# Binding Cytochrome c Oxidase Subunit 12: A Nanobody Worked Through Step by Step

The target is cytochrome c oxidase subunit 12, mitochondrial, from Fungi; the binder is a nanobody, and each chain is numbered sequentially as shown.

Target sequence: MADQENSPLHTVGFDARFPQQNQTKHCWQSYVDYHKCVNMKGEDFAPCKVFWKTYNALCPLDWIEKWDDQREKGIFAGDINSD

Starting nanobody: EVQLQASGGGLVQAGGSLRLSCAASRSIYFIRRMGWYRQAPGKQRELVASIRSYGRTKYPDSVKGRFAISRDNAENTVYLQMNSLKPEDTAVYYCNTKTMTFREFWGQGTQVTVSS

The two are predicted to dock like this:
């Protein structure tokens, strides 16, 4: 985990190891939590909306669309079935 | 359960325009994709326009530049503006939604007939 090549606009403060990585983990977790929530409770269950709002605020649109496509194809890696 | 009601079809001369509407019976703010399909007699149903919840649109080459899809989230309505209509656009047009859990809902078809 060396200081990565300066990826413009990815670093906050200069500690590149955590700011973007934490945002990425929060994005991912919120996306997974939303779809786990709706799979368990139904699409009309209003409390799931908090996760939707969170991941839409944190995740790049291209990632969301990729993950949506993966879920439709049945190859999404996240655990969204809480059996 | 989402019920879709399509309207706006009819008879129009070639070169003319029509605007189709598709009203949803309840809020569909988390819908993954909304769109319009058409089916002419003896042909497969084909996508005409789609719009994702994040705004990305998609059109086949046969209608690109002539058709425009939009949605009004406050009215839970999707529109298809069809310009420069051709006889080849004659078909039954169906609106469709697909939810974030990939459940699909289809509206009743609306007939569009373009006379030469």
């Amino acid at each position: 985990m060396a200081d990565q090549e300066n990826s413009p606009l990815h670093t906050v403060g200069f500690d590149a190891r955590f700011p973007q990585q934490n945002q990425t983990k929060h994005c991912w977790q919120s996306y997974v939590d939303y779809h786990k929530c709706v799979n368990m409770k139904g699409e009309d269950f209003a409390p799931c909306k908090v996760f939707w709002k969170t991941y839409n605020a944190l995740c790049p649109l291209d990632w969301i669309e990729k993950w949506d496509d993966q879920r439709e194809k049945g190859i999404f890696a996240g655990d969204i079935n809480s059996d | 359960e989402v019920q879709l009601q399509a309207s706006g079809g009819g008879l129009v001369q070639a070169g003319g325009s029509l605007r189709l509407s598709c009203a949803a019976s309840r809020s569909i703010y988390f819908i993954r994709r909304m769109g319009w399909y058409r089916q002419a007699p003896g042909k497969q149903r084909e996508l005409v326009a789609s719009i994702r919840s994040y705004g990305r649109t998609k059109y086949p080459d046969s209608v690109k530049g002539r058709f425009a899809i939009s949605r009004d989230n406050a009215e839970n309505t999707v529109y298809l503006q069809m310009n420069s209509l051709k006889p080849e656009d004659t078909a039954v047009y169906y609106c469709n939604t697909k939810t974030m859990t990939f459940r699909e809902f289809w509206g009743q078809g609306t007939q569009v007939t373009v006379s030469s």

Every structure here is a computer model, and every verdict on binding comes from a calculation on such models, not from a laboratory measurement.

## The first loop and the acidic patch

What happens to the starting design if phenylalanine 30 to valine and arginine 32 to lysine, both in the first binding loop, are combined with lysine 98 to proline in the third? The variant is predicted to bind far worse, so the starting design remains the best design so far. In it, the binder's Phe30 lies against the target's Lys49 and Trp52, Arg32 forms salt bridges with Asp69 and Glu72 while resting on Asp68, and Lys98 pairs with Glu72. The model cannot place the variant reliably, so no new contacts can be read. Losing an aromatic ring at 30 and a positive charge at 98 may both hurt, but the three changes are not separated.

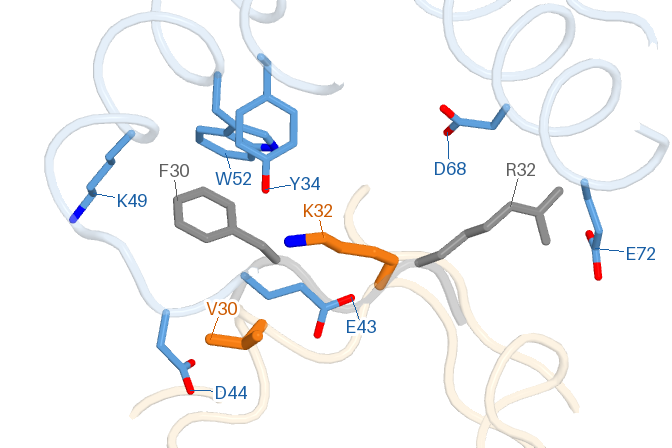
Phenylalanine 30 to valine and arginine 32 to lysine near the target's Lys49, Trp52, Asp68 and Glu72, with the old side chain in gray, the new one in orange and the target's residues in blue. Here and below, any dashes link polar atoms that lie close in one sampled model; some don't hold up in repeat predictions, and the text doesn't count them.

Suppose instead that arginine 33 to leucine, in the first loop, is paired with phenylalanine 102 to asparagine, in the third. How does this compare? It is disfavored by the calculation, and neither change is kept. The binder's Arg33 has only a marginal contact with the target's Glu72, whereas Phe102 sits firmly against Arg71 and Glu72. The variant has no dependable placement. One plausible reason is that small, polar asparagine cannot replace the broad surface of phenylalanine, though the leucine could also contribute.

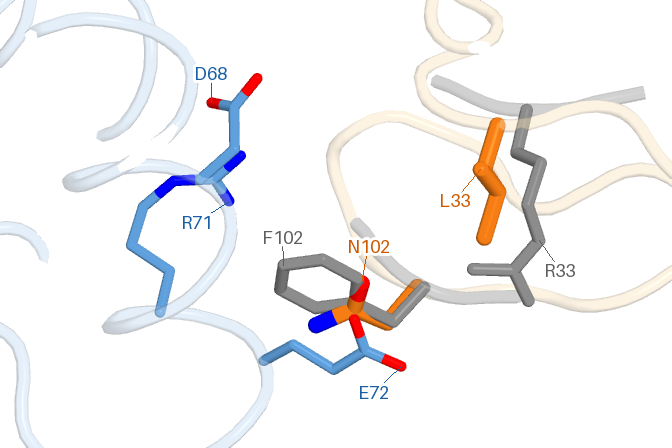
Phenylalanine 102 to asparagine and arginine 33 to leucine beside the target's Asp68, Arg71 and Glu72.

The next step takes arginine 26 to phenylalanine and arginine 32 to alanine in the first loop, with threonine 101 to serine in the third. Does the binder manage without two of its arginines? The prediction comes out about level, and the best design so far stays as it was. Arg26 gives up its salt bridge with the target's Asp44, and Arg32 gives up its contacts with Asp68, Asp69 and Glu72; neither replacement finds a steady partner. Ser101 keeps everything Thr101 had with Glu43, including the hydrogen bonds. Meanwhile the binder's Arg33 forms a salt bridge with Glu72, and Arg52 settles against Glu65. These gains may offset the losses.

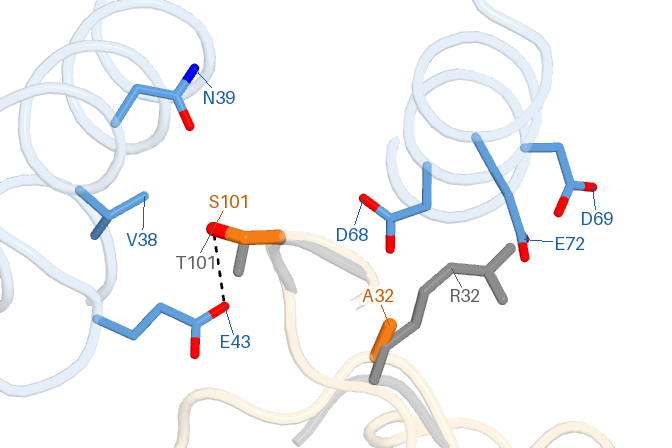
Threonine 101 to serine and arginine 32 to alanine, with the target's Glu43, Asp68, Asp69 and Glu72 among the residues drawn.

What if position 32 receives a larger greasy side chain, arginine 32 to leucine, together with serine 53 to asparagine in the second loop? This pair is predicted to bind better, and both changes are carried forward in a new best design. Leu32 still rests on the target's Asp68 but drops the salt bridges with Asp69 and Glu72. Neither Ser53 nor Asn53 has a steady contact. Elsewhere, the binder's Arg33 now pairs with Glu72 and Arg103 with Glu43. A likely reading is that Arg33 takes over the charge pairing that Arg32 gave up, although the share owed to Asn53 is unknown.

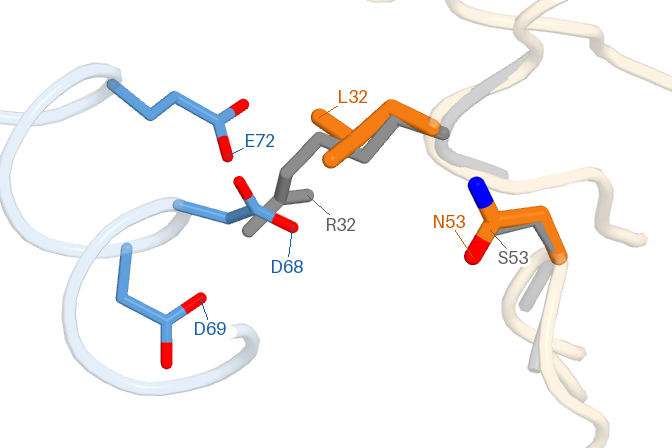
Arginine 32 to leucine and serine 53 to asparagine near the target's Asp68, Asp69 and Glu72.

## Around Trp52 and Arg71

Now consider phenylalanine 30 to alanine and arginine 33 to lysine in the first loop, with phenylalanine 102 to tyrosine in the third. What does the new best design make of them? The trio is predicted to bind far worse and is dropped. Phe30 had been lying against the target's Tyr34, Lys49 and Trp52; Ala30 only grazes Tyr34. Lys33 preserves the salt bridge with Glu72. Tyr102 stays against Arg71 and Glu72 and even adds hydrogen bonds to Arg71 and to the backbone of both residues. Other binder residues gain contacts too: Tyr29 with Lys49, Arg52 with Glu72 and Arg56 with Asp69. The clearest visible loss is the ring at 30, which may explain the result, but the other changes cannot be cleared.

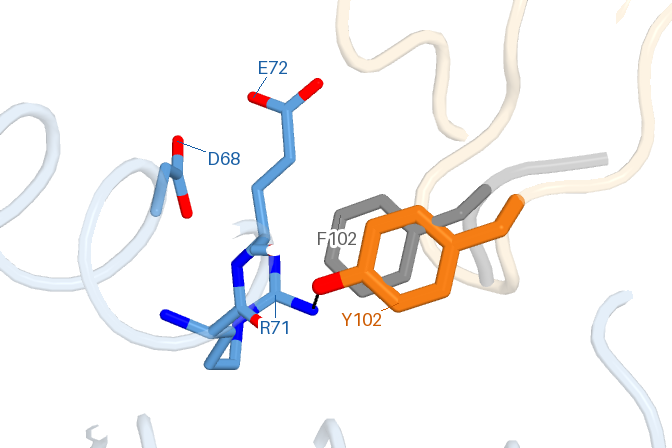
Phenylalanine 102 to tyrosine beside the target's Asp68, Arg71 and Glu72.

Can the loops accept two prolines, leucine 32 to proline and lysine 98 to proline, along with arginine 56 to glutamine in the second loop? The calculation strongly disfavors the combination, and the best design so far is unchanged. Before the changes, Leu32 rests on the target's Asp68, Arg56 forms salt bridges with Asp62 and Glu65, and Lys98 pairs with Glu72. Afterward there is no trustworthy placement to inspect. Proline restricts a loop's backbone, and two positive charges facing acids are gone; either could be responsible.

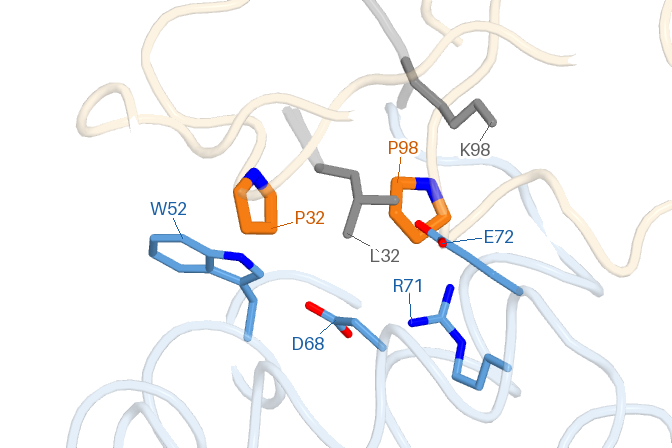
Leucine 32 to proline and lysine 98 to proline, with the target's Trp52, Asp68, Arg71 and Glu72.

Arginine 52 to lysine in the second loop keeps a positive charge, and phenylalanine 102 to tyrosine in the third keeps a ring. Are such conservative changes harmless together? Far from it: the pair is predicted to bind much worse, and neither is retained. Arg52 had paired with the target's Asp69 and rested on Glu65, while Phe102 covered Arg71 and Glu72. The model finds no reliable arrangement for the variant, so the contacts do not show which change matters.

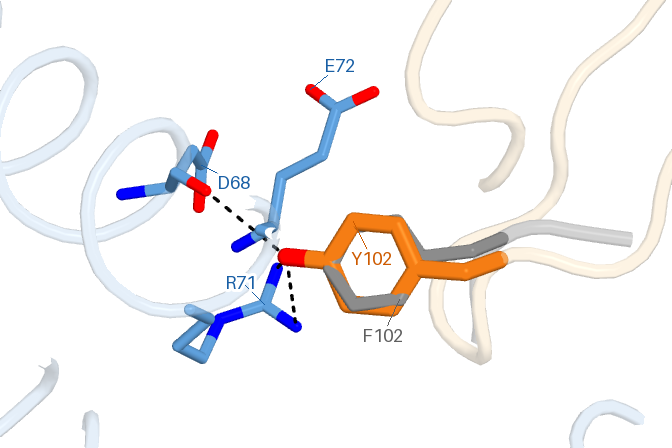
Phenylalanine 102 to tyrosine near the target's Asp68, Arg71 and Glu72.

What about two neighbors in the first loop, tyrosine 29 to isoleucine and phenylalanine 30 to tyrosine? The calculation favors this pair, which becomes part of the best design so far. Tyr29 had no steady partner, but Ile29 rests against the target's Trp52. Tyr30 keeps its hold on Lys49 and Trp52 while releasing Tyr34. The salt bridge between the binder's Arg103 and the target's Glu43 also disappears. Extra nonpolar contact with Trp52 probably helps, though the two changes are not tested apart.

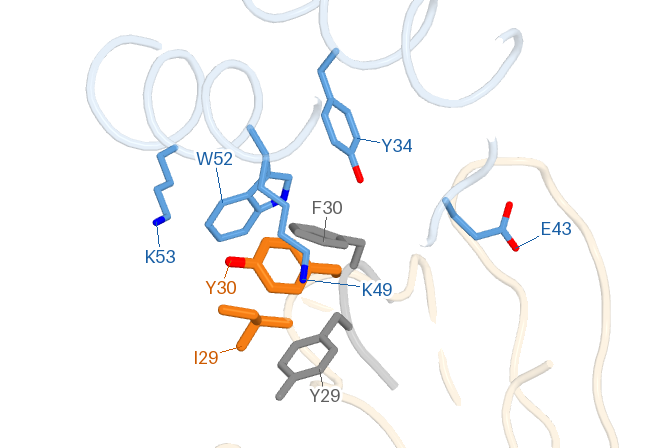
Phenylalanine 30 to tyrosine and tyrosine 29 to isoleucine, with the target's Tyr34, Lys49 and Trp52 among the residues drawn.

## The second loop beside Leu61 and Ile64

Consider tyrosine 54 to leucine in the second loop, joined by phenylalanine 102 to tyrosine in the third. Does a greasy side chain at 54 pay off here? Together they are predicted to bind far worse, and the design reverts. Yet the contacts look richer. Tyr54 had only brushed the target's Glu65 and Asp68, while Leu54 nestles against Leu61, Ile64 and Glu65. Tyr102 retains Arg71 and Glu72 and adds hydrogen bonds to Arg71 and to the backbone of Glu72. The binder's Arg52 also gains a salt bridge with Glu72. Nothing in these contacts explains the drop.

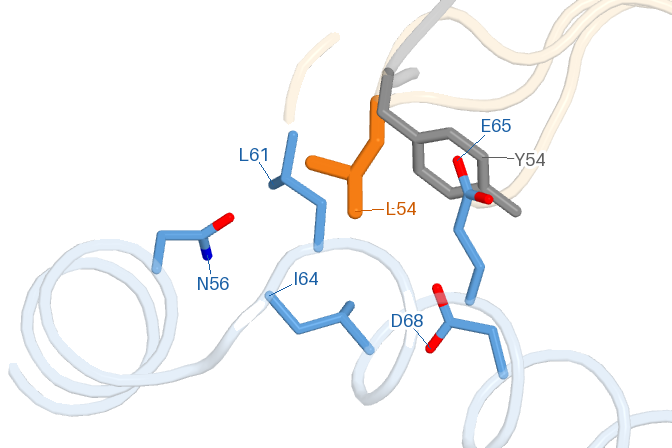
Tyrosine 54 to leucine near the target's Leu61, Ile64, Glu65 and Asp68.

Back in the first loop, how do tyrosine 30 to histidine and arginine 33 to tryptophan fare together? They are predicted to bind worse, so both are set aside. His30 still rests against the target's Trp52 and forms a hydrogen bond with it, but loses Lys49. Trp33 has only a faint contact with Glu72, where Arg33 had a salt bridge. Tryptophan carries no charge to pair with an acid, which plausibly accounts for part of the decline.

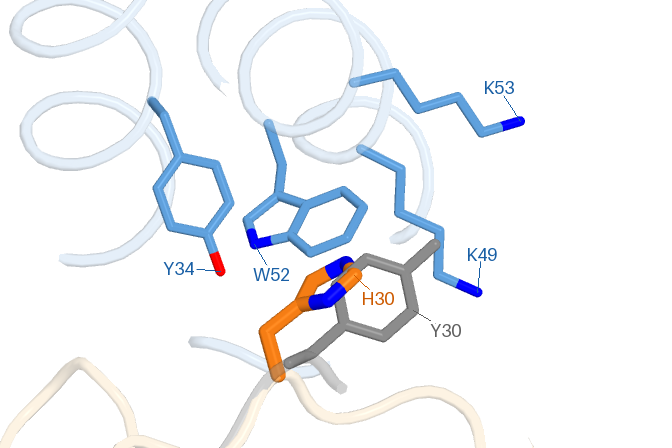
Tyrosine 30 to histidine beside the target's Tyr34, Lys49, Trp52 and Lys53.

If tyrosine 30 to tryptophan supplies a bigger ring while phenylalanine 102 to asparagine removes one, what is the balance? The variant is predicted to bind far worse, and the best design so far stands. Trp30 holds the same target residues as Tyr30, Lys49 and Trp52. Asn102, however, merely skims Arg71 and Glu72, which Phe102 had covered. Three other binder residues, Leu32, Arg52 and Lys98, gain contacts with Glu72, without rescuing the prediction. The lost aromatic surface at 102 is the likelier weakness, but the tryptophan is not cleared.

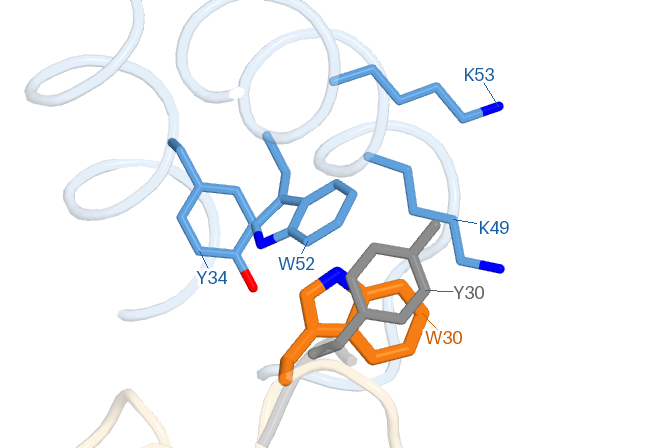
Tyrosine 30 to tryptophan beside the target's Tyr34, Lys49, Trp52 and Lys53.

The next step makes three changes, one per loop: isoleucine 29 to aspartate, tyrosine 54 to tryptophan and phenylalanine 102 to tryptophan. Do two large rings compensate for an added acid? The calculation heavily disfavors the set, and none is carried forward. Asp29 all but loses the target's Trp52, against which Ile29 had rested. Trp54 gains Leu61 and Ile64, and Trp102 still covers Arg71 and Glu72. The visible loss is at 29, where a charged side chain probably suits an aromatic neighbor less well than isoleucine does. The two tryptophans may still carry costs that the contacts do not reveal.

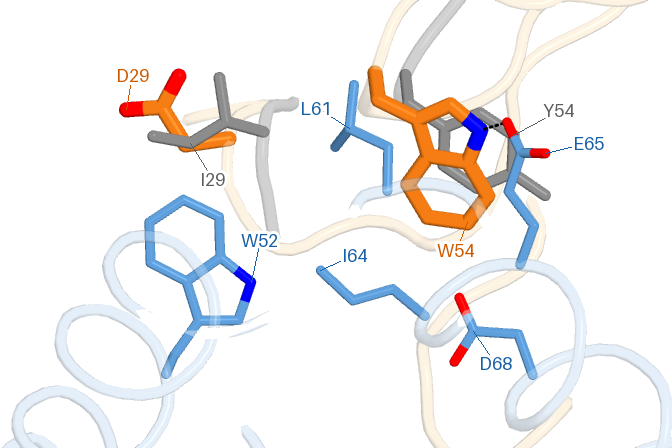
Tyrosine 54 to tryptophan and isoleucine 29 to aspartate, with the target's Trp52, Leu61, Ile64 and Glu65 among the residues drawn.

## From Glu43 and Asp44 back to Glu65

Turn to arginine 26 to asparagine in the first loop, with threonine 99 to histidine in the third. Is a neutral side chain enough at 26? This pair is predicted to bind worse and is not kept. Asn26 has just a slight contact with the target's Asp44, in place of Arg26's salt bridge. His99 preserves both the hydrogen bond and the close contact that Thr99 makes with Glu43. That points toward the lost charge at 26, though histidine could have a less visible cost.

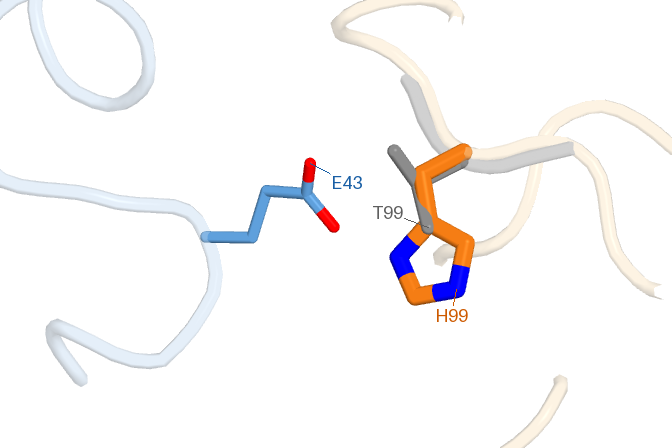
Threonine 99 to histidine beside the target's Glu43.

What if tyrosine 54 to leucine returns, this time with arginine 52 to lysine, both in the second loop? The two come out about even with the best design so far, which is left as it was. Lys52 loses the salt bridge with the target's Asp69 and only lightly meets Glu65. Leu54 gains Leu61 and Ile64. Nonpolar contact at 54 may balance the lost charge pairing at 52. The result also casts suspicion on Tyr102 in the earlier, much weaker pairing with Leu54, without proving its fault.

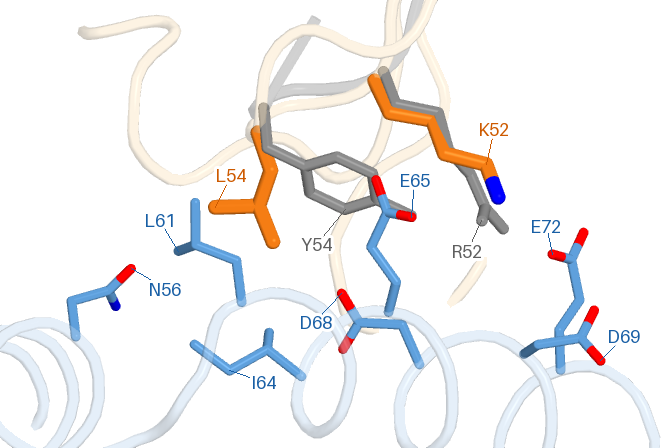
Tyrosine 54 to leucine and arginine 52 to lysine, with the target's Leu61, Ile64, Glu65 and Asp69 among the residues drawn.

Could a positive charge serve at 54? Tyrosine 54 to arginine is tried with phenylalanine 102 to tyrosine and phenylalanine 105 to asparagine, the latter two in the third loop. The trio is predicted to bind far worse, so all three are discarded. Tyr54 has slight contact with the target's Glu65 and Asp68, Phe102 covers Arg71 and Glu72, and Phe105 has no steady partner. With no dependable placement for the variant, the contacts cannot say whether Arg54 is at fault.

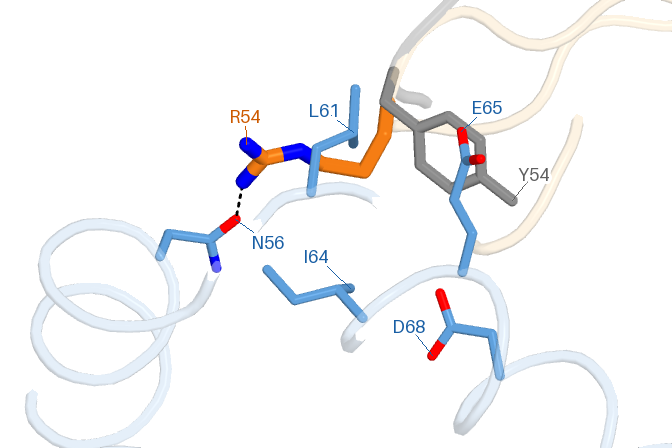
Tyrosine 54 to arginine near the target's Leu61, Ile64, Glu65 and Asp68.

How does arginine 26 to tyrosine perform beside phenylalanine 102 to alanine? Much worse, according to the prediction, and the design again stays put. Tyr26 exchanges the salt bridge with the target's Asp44 for a hydrogen bond to the backbone of Glu43. Ala102 has no steady contact, leaving Arg71 and Glu72 without the cover of Phe102. New contacts from the binder's Glu1 to Asp44, Arg52 to Glu72 and Arg56 to Asp69 do not make up the difference. Alanine's small size is a reasonable suspect, but the change at 26 is confounded with it.

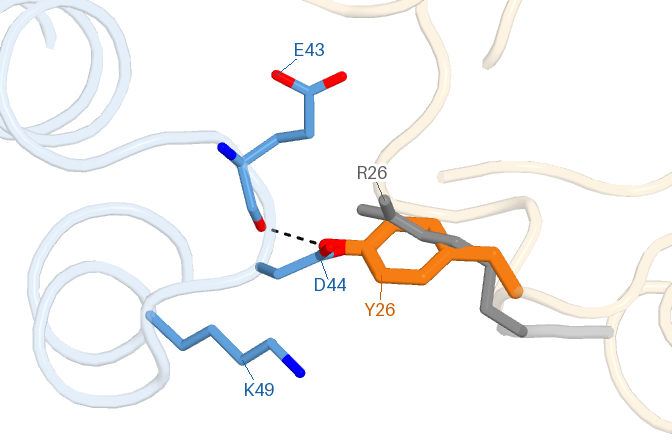
Arginine 26 to tyrosine near the target's Glu43, Asp44 and Lys49.

One step alters only the second loop: tyrosine 54 to threonine, threonine 57 to leucine and lysine 58 to glutamate. What does a small, partly polar side chain do at 54? The set is predicted to bind better, and all three changes enter the best design so far. Thr54 rests against the target's Leu61, Ile64 and Glu65 and forms a hydrogen bond with Glu65. Leu57 and Glu58 have no steady contact, just like the residues they replace. Nearby, the binder's Arg52 adds contact with Glu65, and Asn53 gains a hydrogen bond to Asp68. Threonine's mix of methyl and hydroxyl groups plausibly suits this mixed surface, but the other two changes may contribute.

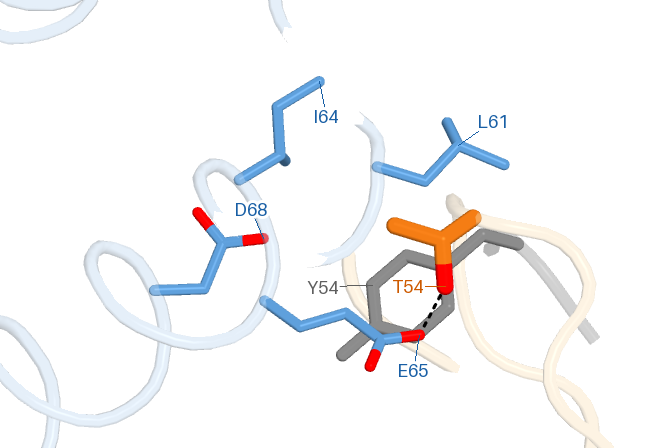
Tyrosine 54 to threonine beside the target's Leu61, Ile64, Glu65 and Asp68.

## The assembled interface

This last design is the overall best, and it is predicted to bind far better than the starting one. It combines Ile29, Tyr30, Leu32, Asn53, Thr54, Leu57 and Glu58.

Best design: EVQLQASGGGLVQAGGSLRLSCAASRSIIYILRMGWYRQAPGKQRELVASIRNTGRLEYPDSVKGRFAISRDNAENTVYLQMNSLKPEDTAVYYCNTKTMTFREFWGQGTQVTVSS

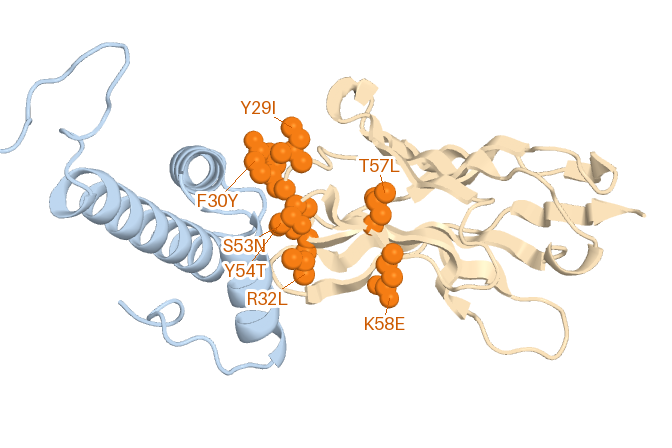
The whole complex, with the target in pale blue, the binder in pale orange and the side chains that differ from the start shown as orange spheres.

## What this target wants from a binder

The predictions favor positive charge opposite the target's acids. Arg26 faces Glu43 and Asp44, Arg33 and Lys98 face Glu72, Arg52 faces Asp69, and Arg56 faces Glu65. The support is uneven: losing Arg26 is costly in some combinations but neutral in one, and Lys52 is tolerated once and part of a much weaker variant once. Position 32 does not need charge; leucine appears in the better designs.

Near Trp52, the predictions favor isoleucine at 29 and an aromatic at 30, with tyrosine in the best design. Valine, alanine and histidine at 30 all appear in weaker variants, as does tryptophan, despite keeping its contacts.

At 102, phenylalanine is the choice to keep. Tyrosine, tryptophan, asparagine and alanine there all occur in disfavored variants, even when contacts with Arg71 and Glu72 survive. No replacement is tested alone, but the pattern is consistent.

At 54, threonine suits the surface formed by Leu61, Ile64 and Glu65; leucine makes good contact but brings no predicted gain. At 99 and 101, small hydroxyl side chains serve Glu43 well.

The predictions advise against proline at 32 or 98, an acid at 29, and trading Phe102 for a few extra hydrogen bonds. Because most changes arrive together, these are preferences to test one at a time, and more contacts do not guarantee a better prediction.